Client: The target is MtaR, a bacterial LysR-family regulator of methionine biosynthesis and transport.

Target sequence: MTLQQLKYAIEVANRGSMNEAAKRLFISQPSLSNAMKDLEEELRITIFERTNKGISLSKEGAEFLAYARQVVEQAELLEARYLNAKPSPQHFSVSTQTMRSR

Starting nanobody, numbered sequentially along the chain: QVQLVEYGGGSVQAGGYLRLSCVASGSTSGIFEMGWYRQAPGKERELVASIVFDRFTSYADSVKGRFTISRDNAKNTVYLQMNSLKPEDTAVYYCAAKSASPGLREYWGQGTQVTVSS

Modelled complex:
Amino acid sequence: MTLQQLKYAIEVANRGSMNEAAKRLFISQPSLSNAMKDLEEELRITIFERTNKGISLSKEGAEFLAYARQVVEQAELLEARYLNAKPSPQHFSVSTQTMRSR
Amino acid sequence: QVQLVEYGGGSVQAGGYLRLSCVASGSTSGIFEMGWYRQAPGKERELVASIVFDRFTSYADSVKGRFTISRDNAKNTVYLQMNSLKPEDTAVYYCAAKSASPGLREYWGQGTQVTVSS
Repeated sequence: MTLQQLKYAIEVANRGSMNEAAKRLFISQPSLSNAMKDLEEELRITIFERTNKGISLSKEGAEFLAYARQVVEQAELLEARYLNAKPSPQHFSVSTQTMRSR
Repeated sequence: QVQLVEYGGGSVQAGGYLRLSCVASGSTSGIFEMGWYRQAPGKERELVASIVFDRFTSYADSVKGRFTISRDNAKNTVYLQMNSLKPEDTAVYYCAAKSASPGLREYWGQGTQVTVSS
């Protein structure tokens, strides 16, 4: 189970469509569908069900996604603090209060 | 802790309409599902409608096409629009919420009476 798989699952849920989620993630729909099948096989649950109106969530899928959102939120907070934060004097001044120019 | 309060119950003639609302308060950030259940005298409580992540709705077969669930996340409020009401819709309607923080928990309102007379 990977953070990428969790982010993919959350995007599918946010869009309610495998196709729309794939567009937003900049990957093909077949790649996204396979990633979701791999995740569901690993967890031994069904998360998404196809319907005539698009996608629905199983009961287990809704619970899983509720946890997955919390995991991804914490991972994004870590990235914002240490990895993805733009170099700025305010970011690096947390420990030293140094406002150095570029 | 989450507290749920239902509004909008009452008495109506068959063919009429009602709109229920449920306001969630307290630690609401972890709520991922809200819904309506009902219990008629002598019957088990049954799911009427639910909404997950403001998108994924589910309805009991007996209310499909007549009832609509919606949610306003900004107000932590879920609504049930009940059209074409029938005497068999008479029940106590309960709001329910599921939260994942911390861990899975279910919360229930006190219920509101809906009475549909022929």

Consultant: All structures and binding effects here are model predictions, so experiments might show something different.

Client: The first variant is F32W/V52I. The binder's F32, in CDR1, lies against target A62, E63 and A66, while V52, in CDR2, grazes target L57 and A62. Would you predict a stronger or weaker binder?

Consultant: Weaker, so the starting design remains the parent sequence. I52 makes firmer contact with A62, but W32 loses E63 while keeping A62 and A66. The larger indole may fit this helix poorly, though either mutation could be responsible.

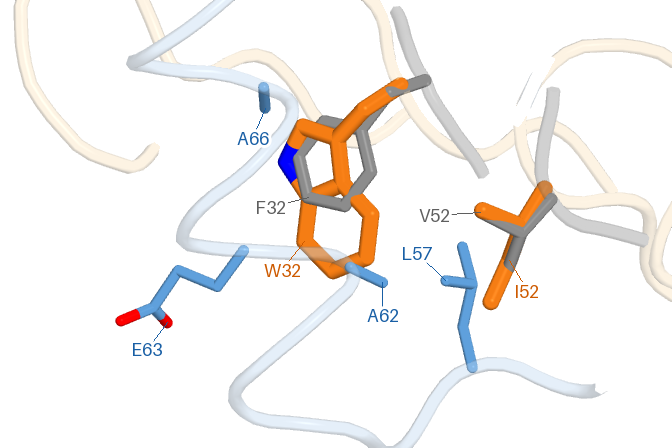
F32W/V52I beside target L57, A62, E63 and A66, with old side chains gray, new ones orange and target residues blue. The close-ups each come from a single predicted structure, whose polar contacts are dashed; some don't hold up in repeat predictions, and the text doesn't count them.

Client: The binder's F56, in CDR2, rests against target A13 in a helix and S56 and L57 in a strand. Will F56L let the binder engage the target more strongly?

Consultant: No, far less strongly in the predictions, and the parent sequence stands. The binder can no longer be placed reliably on the target. Leucine is also hydrophobic, which suggests that the size or flat face of the ring matters here.

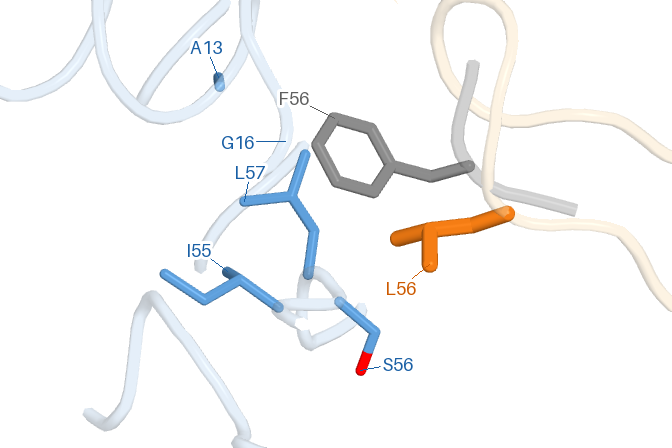
F56L with target A13, G16, I55, S56 and L57.

Client: F56L/K98I pairs that replacement with a mutation in CDR3, where the binder's K98 sits near another positive charge, target K59. True or false: this variant would outperform the parent sequence.

Consultant: False, it is predicted to underperform by a wide margin and is dropped. Again no reliable binding arrangement emerges. Removing charge repulsion could help in principle, but it does not rescue F56L, and the effect of K98I alone is unknown.

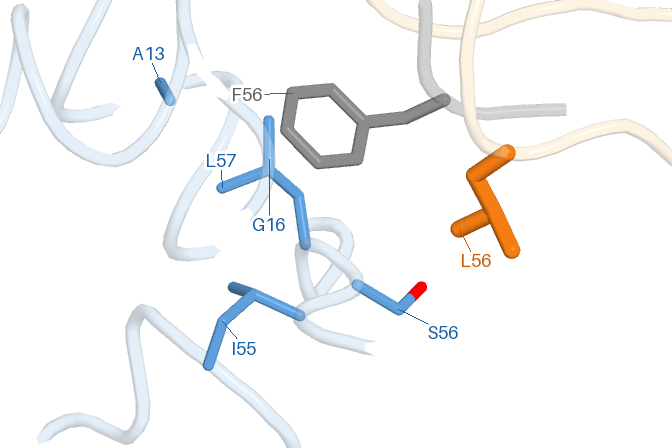
The F56L mutation of this variant, with target A13, G16, I55, S56 and L57.

Client: The binder's L104, in CDR3, contacts target E63 and Y67, and its backbone hydrogen-bonds to Y67. With L104G, would you call the result stronger or weaker?

Consultant: Neither; predicted binding is comparable, so the parent sequence stays. G104 has no lasting contact with the target, but the backbone of binder S101 now hydrogen-bonds to Y67. The loop may adjust enough to offset the missing leucine.

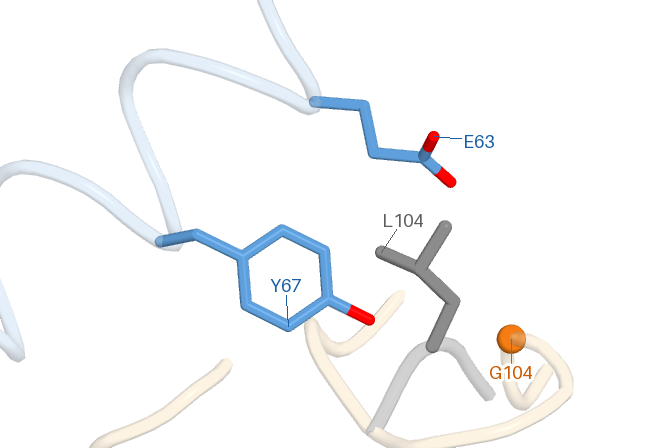
L104G beside target E63 and Y67.

Client: Will F56V, replacing the binder's ring next to target A13, S56 and L57, give stronger engagement?

Consultant: No, computed binding is far weaker, and F56 stays. The model finds no convincing placement for the binder. Valine is short and branches close to the backbone, so, like leucine, it probably cannot cover the surface between the target's helix and strand.

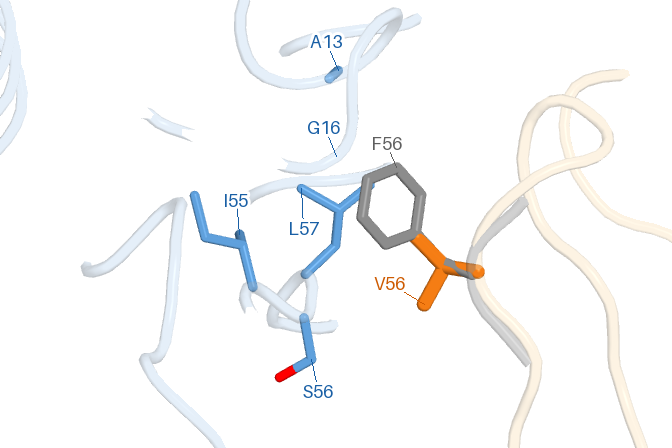
F56V laid onto the earlier design's pose, with target A13, G16, I55, S56 and L57.

Client: The binder's E33, in CDR1, makes no consistent contact with the target. True or false: E33W would outperform the parent sequence.

Consultant: False, the two are predicted to roughly tie, and E33 is retained. W33 does not engage the target either, although binder V52 settles against target A62. A large aromatic side chain presumably offers little when it has no surface to meet.

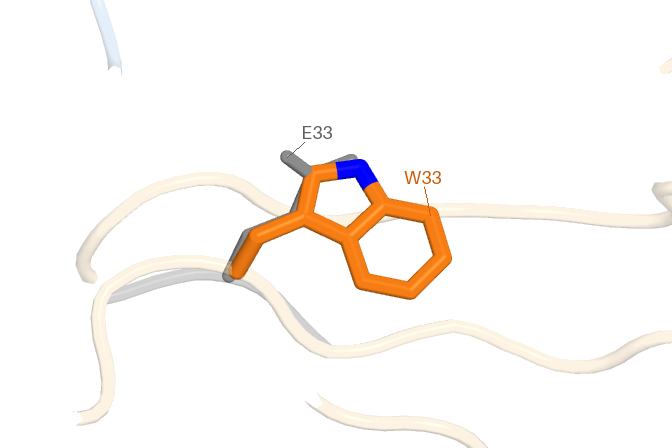
E33W, with no target residue close enough to be drawn.

Client: F32Y/L104T changes both the binder's ring against target A62, E63 and A66 and its leucine against target E63 and Y67. Would you expect a stronger or weaker binder?

Consultant: Stronger, by prediction, and this variant becomes the parent sequence. Y32 touches the same residues as F32, while T104 has no persistent target contact. Tyrosine preserves the ring and adds a hydroxyl that may suit the polar surroundings of E63. Still, the contacts do not explain the gain, and neither mutation can take the credit alone.

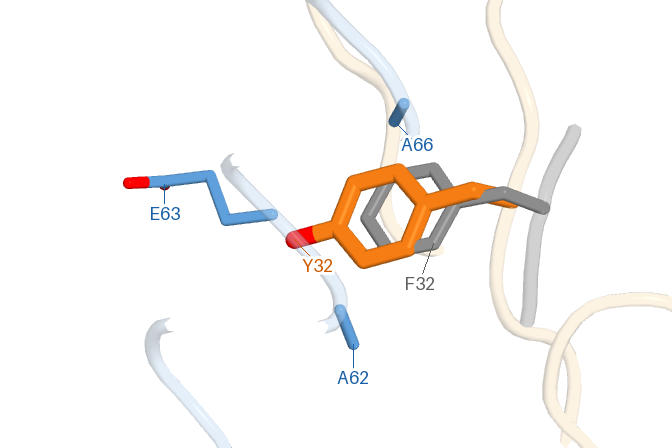
F32Y with target A62, E63 and A66.

Client: Will Y32H, replacing that new tyrosine against target A62, E63 and A66, let the binder engage more strongly?

Consultant: No, far less strongly in the model, so Y32 stays. H32 keeps A62 and A66 but loses E63, and binder R55 stops resting against target R15. Histidine is smaller and tryptophan larger, yet both lose E63, suggesting that this spot suits the shape shared by phenylalanine and tyrosine.

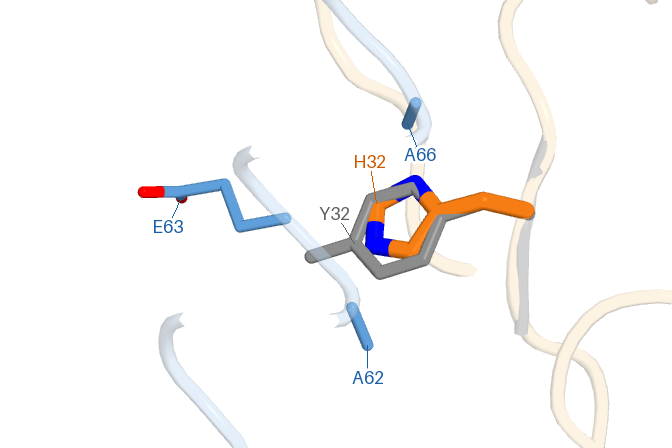
Y32H beside target A62, E63 and A66.

Client: In this parent sequence, binder F56 still meets target A13, S56 and L57. True or false: adding F56L would improve binding.

Consultant: False, predicted binding falls sharply, and the mutation is discarded. The binder again lacks a dependable position on the target. Whatever F32Y/L104T contributes, it apparently cannot replace this ring.

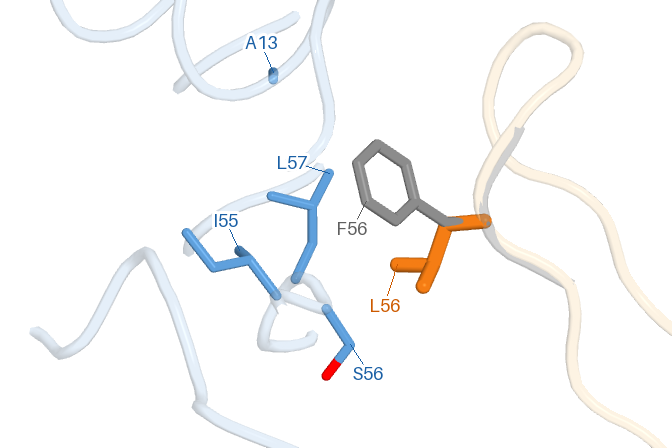
F56L laid onto the earlier design's pose, with target A13, I55, S56 and L57.

Client: And if F56V were made at that same contact, would you call the result stronger or weaker?

Consultant: Much weaker, as modelled, leaving the parent sequence unchanged. No well-defined complex emerges, just as with valine in the starting design. A small hydrophobic side chain seems insufficient in either background.

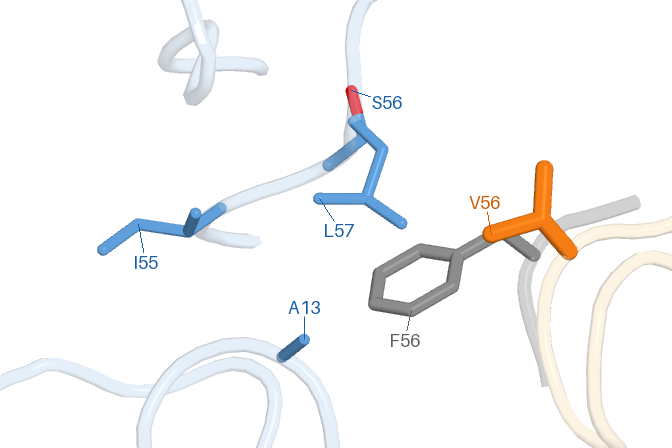
F56V with target A13, I55, S56 and L57.

Client: The binder's G30, in CDR1, only brushes target Q70. Will G30L let it engage the target more strongly?

Consultant: Yes, more strongly in the predictions, and G30L joins the parent sequence. L30 lies against target A66 and Y67, probably burying nonpolar helix surface that glycine has no side chain to cover.

Other binder residues adjust as well. Y32 and A100 give up target A66, and F53 gains A62. A100 also picks up E63, and its backbone hydrogen bond moves from Q70 to Y67, so the benefit may partly reflect this wider rearrangement.

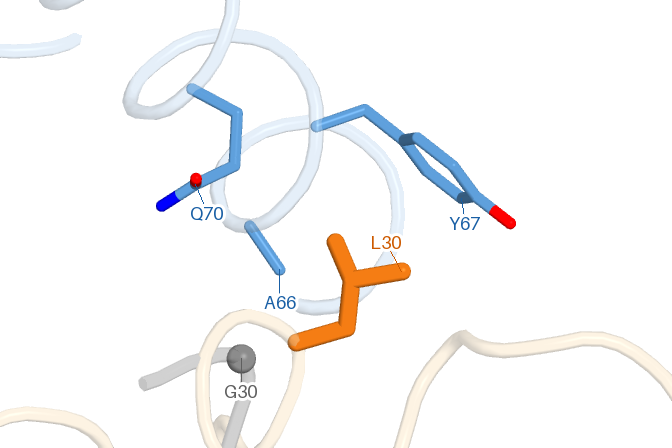
G30L with target A66, Y67 and Q70.

Client: Binder Y32 now touches target A62 and E63, while F53, in CDR2, sits among target L57, A62, L65, A66 and R69. True or false: Y32F/F53L would outperform the parent sequence.

Consultant: False, it is expected to bind far more weakly and is set aside. F32 keeps the tyrosine's contacts, but L53 loses A62 and A66, and binder R55 loses its hydrogen bond to the backbone of target N14. Leucine may underfill the space along the helix, although the loss of the tyrosine hydroxyl could also contribute.

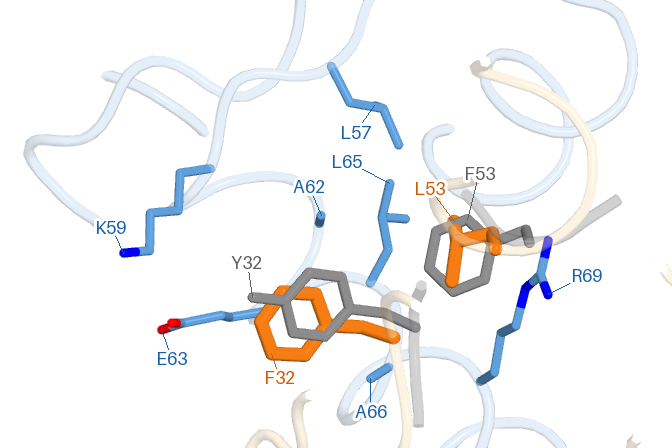
Y32F/F53L with target L57, K59, A62, E63, L65, A66 and R69.

Client: With L30 in place, binder F56 continues to contact target A13, S56 and L57. Would F56L now make a stronger or weaker binder?

Consultant: Far weaker by prediction, so F56 is kept. Once more the binder has no trustworthy placement. The same result across different parent sequences suggests that this ring anchors the interface.

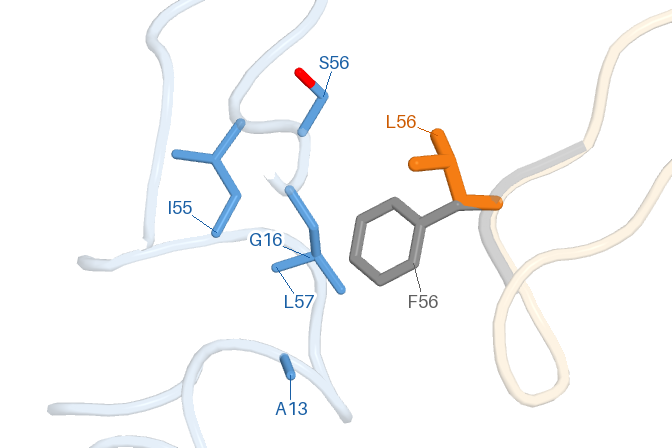
F56L laid onto the earlier design's pose, with target A13, G16, I55, S56 and L57.

Client: F53Y adds a hydroxyl to the binder's ring among target L57, A62, L65, A66 and R69. Will it engage more strongly?

Consultant: No, less strongly in the model, and F53 stays. Y53 keeps L57 and L65 and hydrogen-bonds to the backbone of A62 and A66, but no longer nestles against those alanines or R69. Helix backbone groups usually have hydrogen-bond partners already, so the new bonds may not repay the lost packing and the cost of burying a hydroxyl.

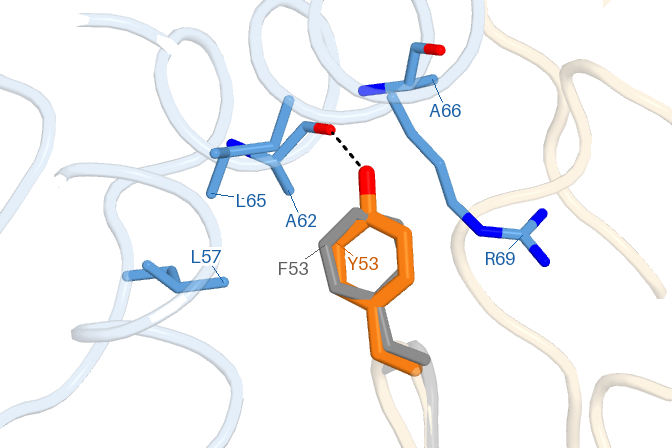
F53Y with target L57, A62, L65, A66 and R69.

Client: Binder S29, in CDR1, touches target Q70 and hydrogen-bonds to it through its own backbone. R105, in CDR3, forms a salt bridge with target E63. True or false: S29Q/R105K would outperform the parent sequence.

Consultant: False, the predictions are about level, so neither mutation is carried forward. Q29 still touches Q70 without the hydrogen bond, and K105 only skims E63. Those particular bonds appear dispensable here, perhaps because lysine preserves a positive charge near the glutamate.

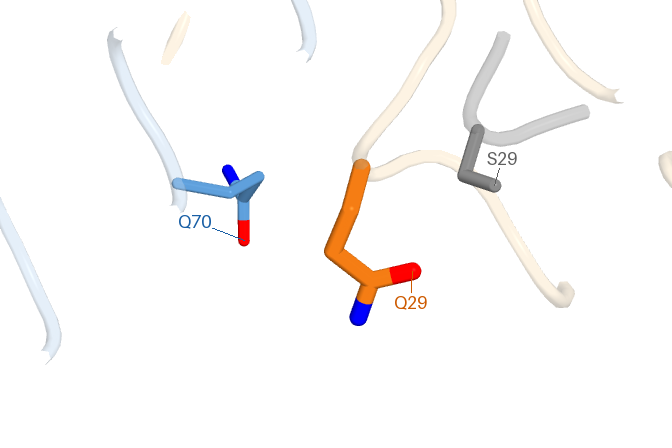
S29Q beside target Q70.

Client: If S29H/R105Y replaced those same partners of target Q70 and E63, would you call the result stronger or weaker?

Consultant: Weaker, as computed, and the parent sequence holds. H29 keeps both the contact and the backbone hydrogen bond with Q70, while Y105 makes no sustained target contact. Losing the positive charge is a plausible cause, though histidine's share cannot be separated out.

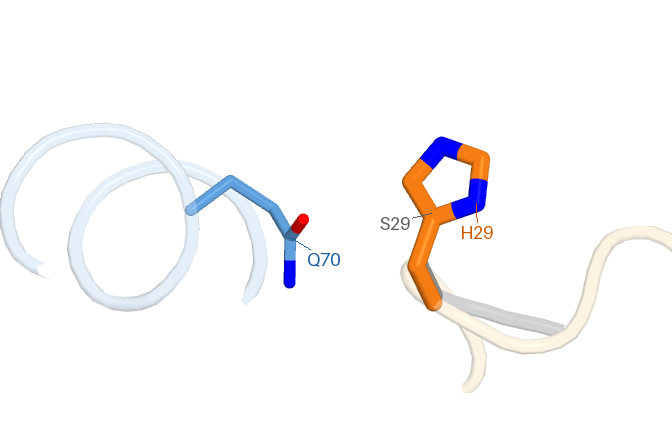
S29H beside target Q70.

Client: S29H/P102I changes the binder's serine at target Q70 and a CDR3 proline that lightly touches target Y67. Will this variant engage more strongly?

Consultant: No, predicted binding is far weaker, and both mutations are dropped. Neither H29 nor I102 holds a stable target contact. Binder L30 shifts from target A66 and Y67 to Q70, and F53 loses A62, while Y32 gains A66 and V52 gains A62. Since H29 keeps its contacts when paired with R105Y, removing the rigid proline may be what unsettles the interface, but no variant isolates it.

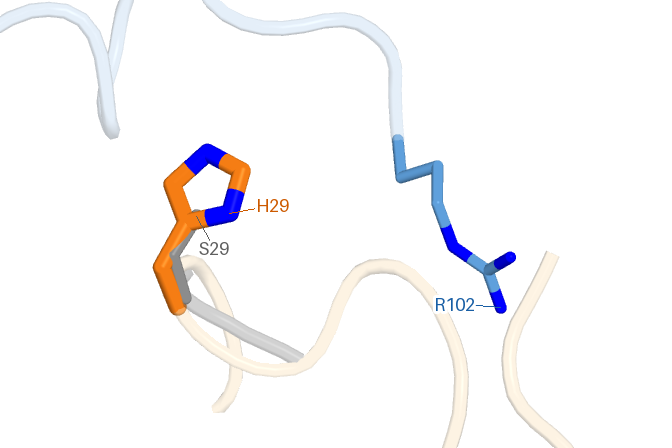
S29H with the old binder laid onto the new pose, showing target R102.

Client: Which design is best overall, and what does this target want from a binder?

Consultant: The best carries G30L/F32Y/L104T. It is predicted to bind far better than the starting design, with moderate confidence in the modelled interface.

Final sequence: QVQLVEYGGGSVQAGGYLRLSCVASGSTSLIYEMGWYRQAPGKERELVASIVFDRFTSYADSVKGRFTISRDNAKNTVYLQMNSLKPEDTAVYYCAAKSASPGTREYWGQGTQVTVSS

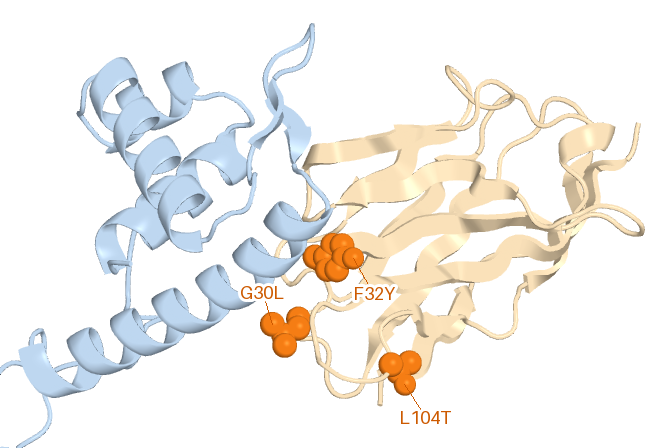
The whole final complex, with the target pale blue, the binder pale orange and side chains that differ from the start as orange spheres.

Consultant: The predictions favor phenylalanine at binder positions 56 and 53 in CDR2. F56 spans target A13, S56 and L57, while F53 fits between L57 and the helix bearing A62, L65, A66 and R69. Beside them, binder R55 hydrogen-bonds to the backbone of target N14 and R15, though no variant tests it.

In CDR1, they favor leucine at 30 against target A66 and Y67, and a six-membered aromatic ring at 32 against A62 and E63. Tyrosine there does best, in combination with T104. In CDR3, the backbone of A100 bonds to target Y67, and position 104 needs no large side chain. Keeping P102 and a positive charge at 105, near target E63, looks prudent, although that evidence comes from paired mutations.

Above all, the predictions argue against leucine or valine at binder position 56. They also disfavor tyrosine at 53 and histidine at 32 and, less certainly, leucine at 53 and tryptophan at 32.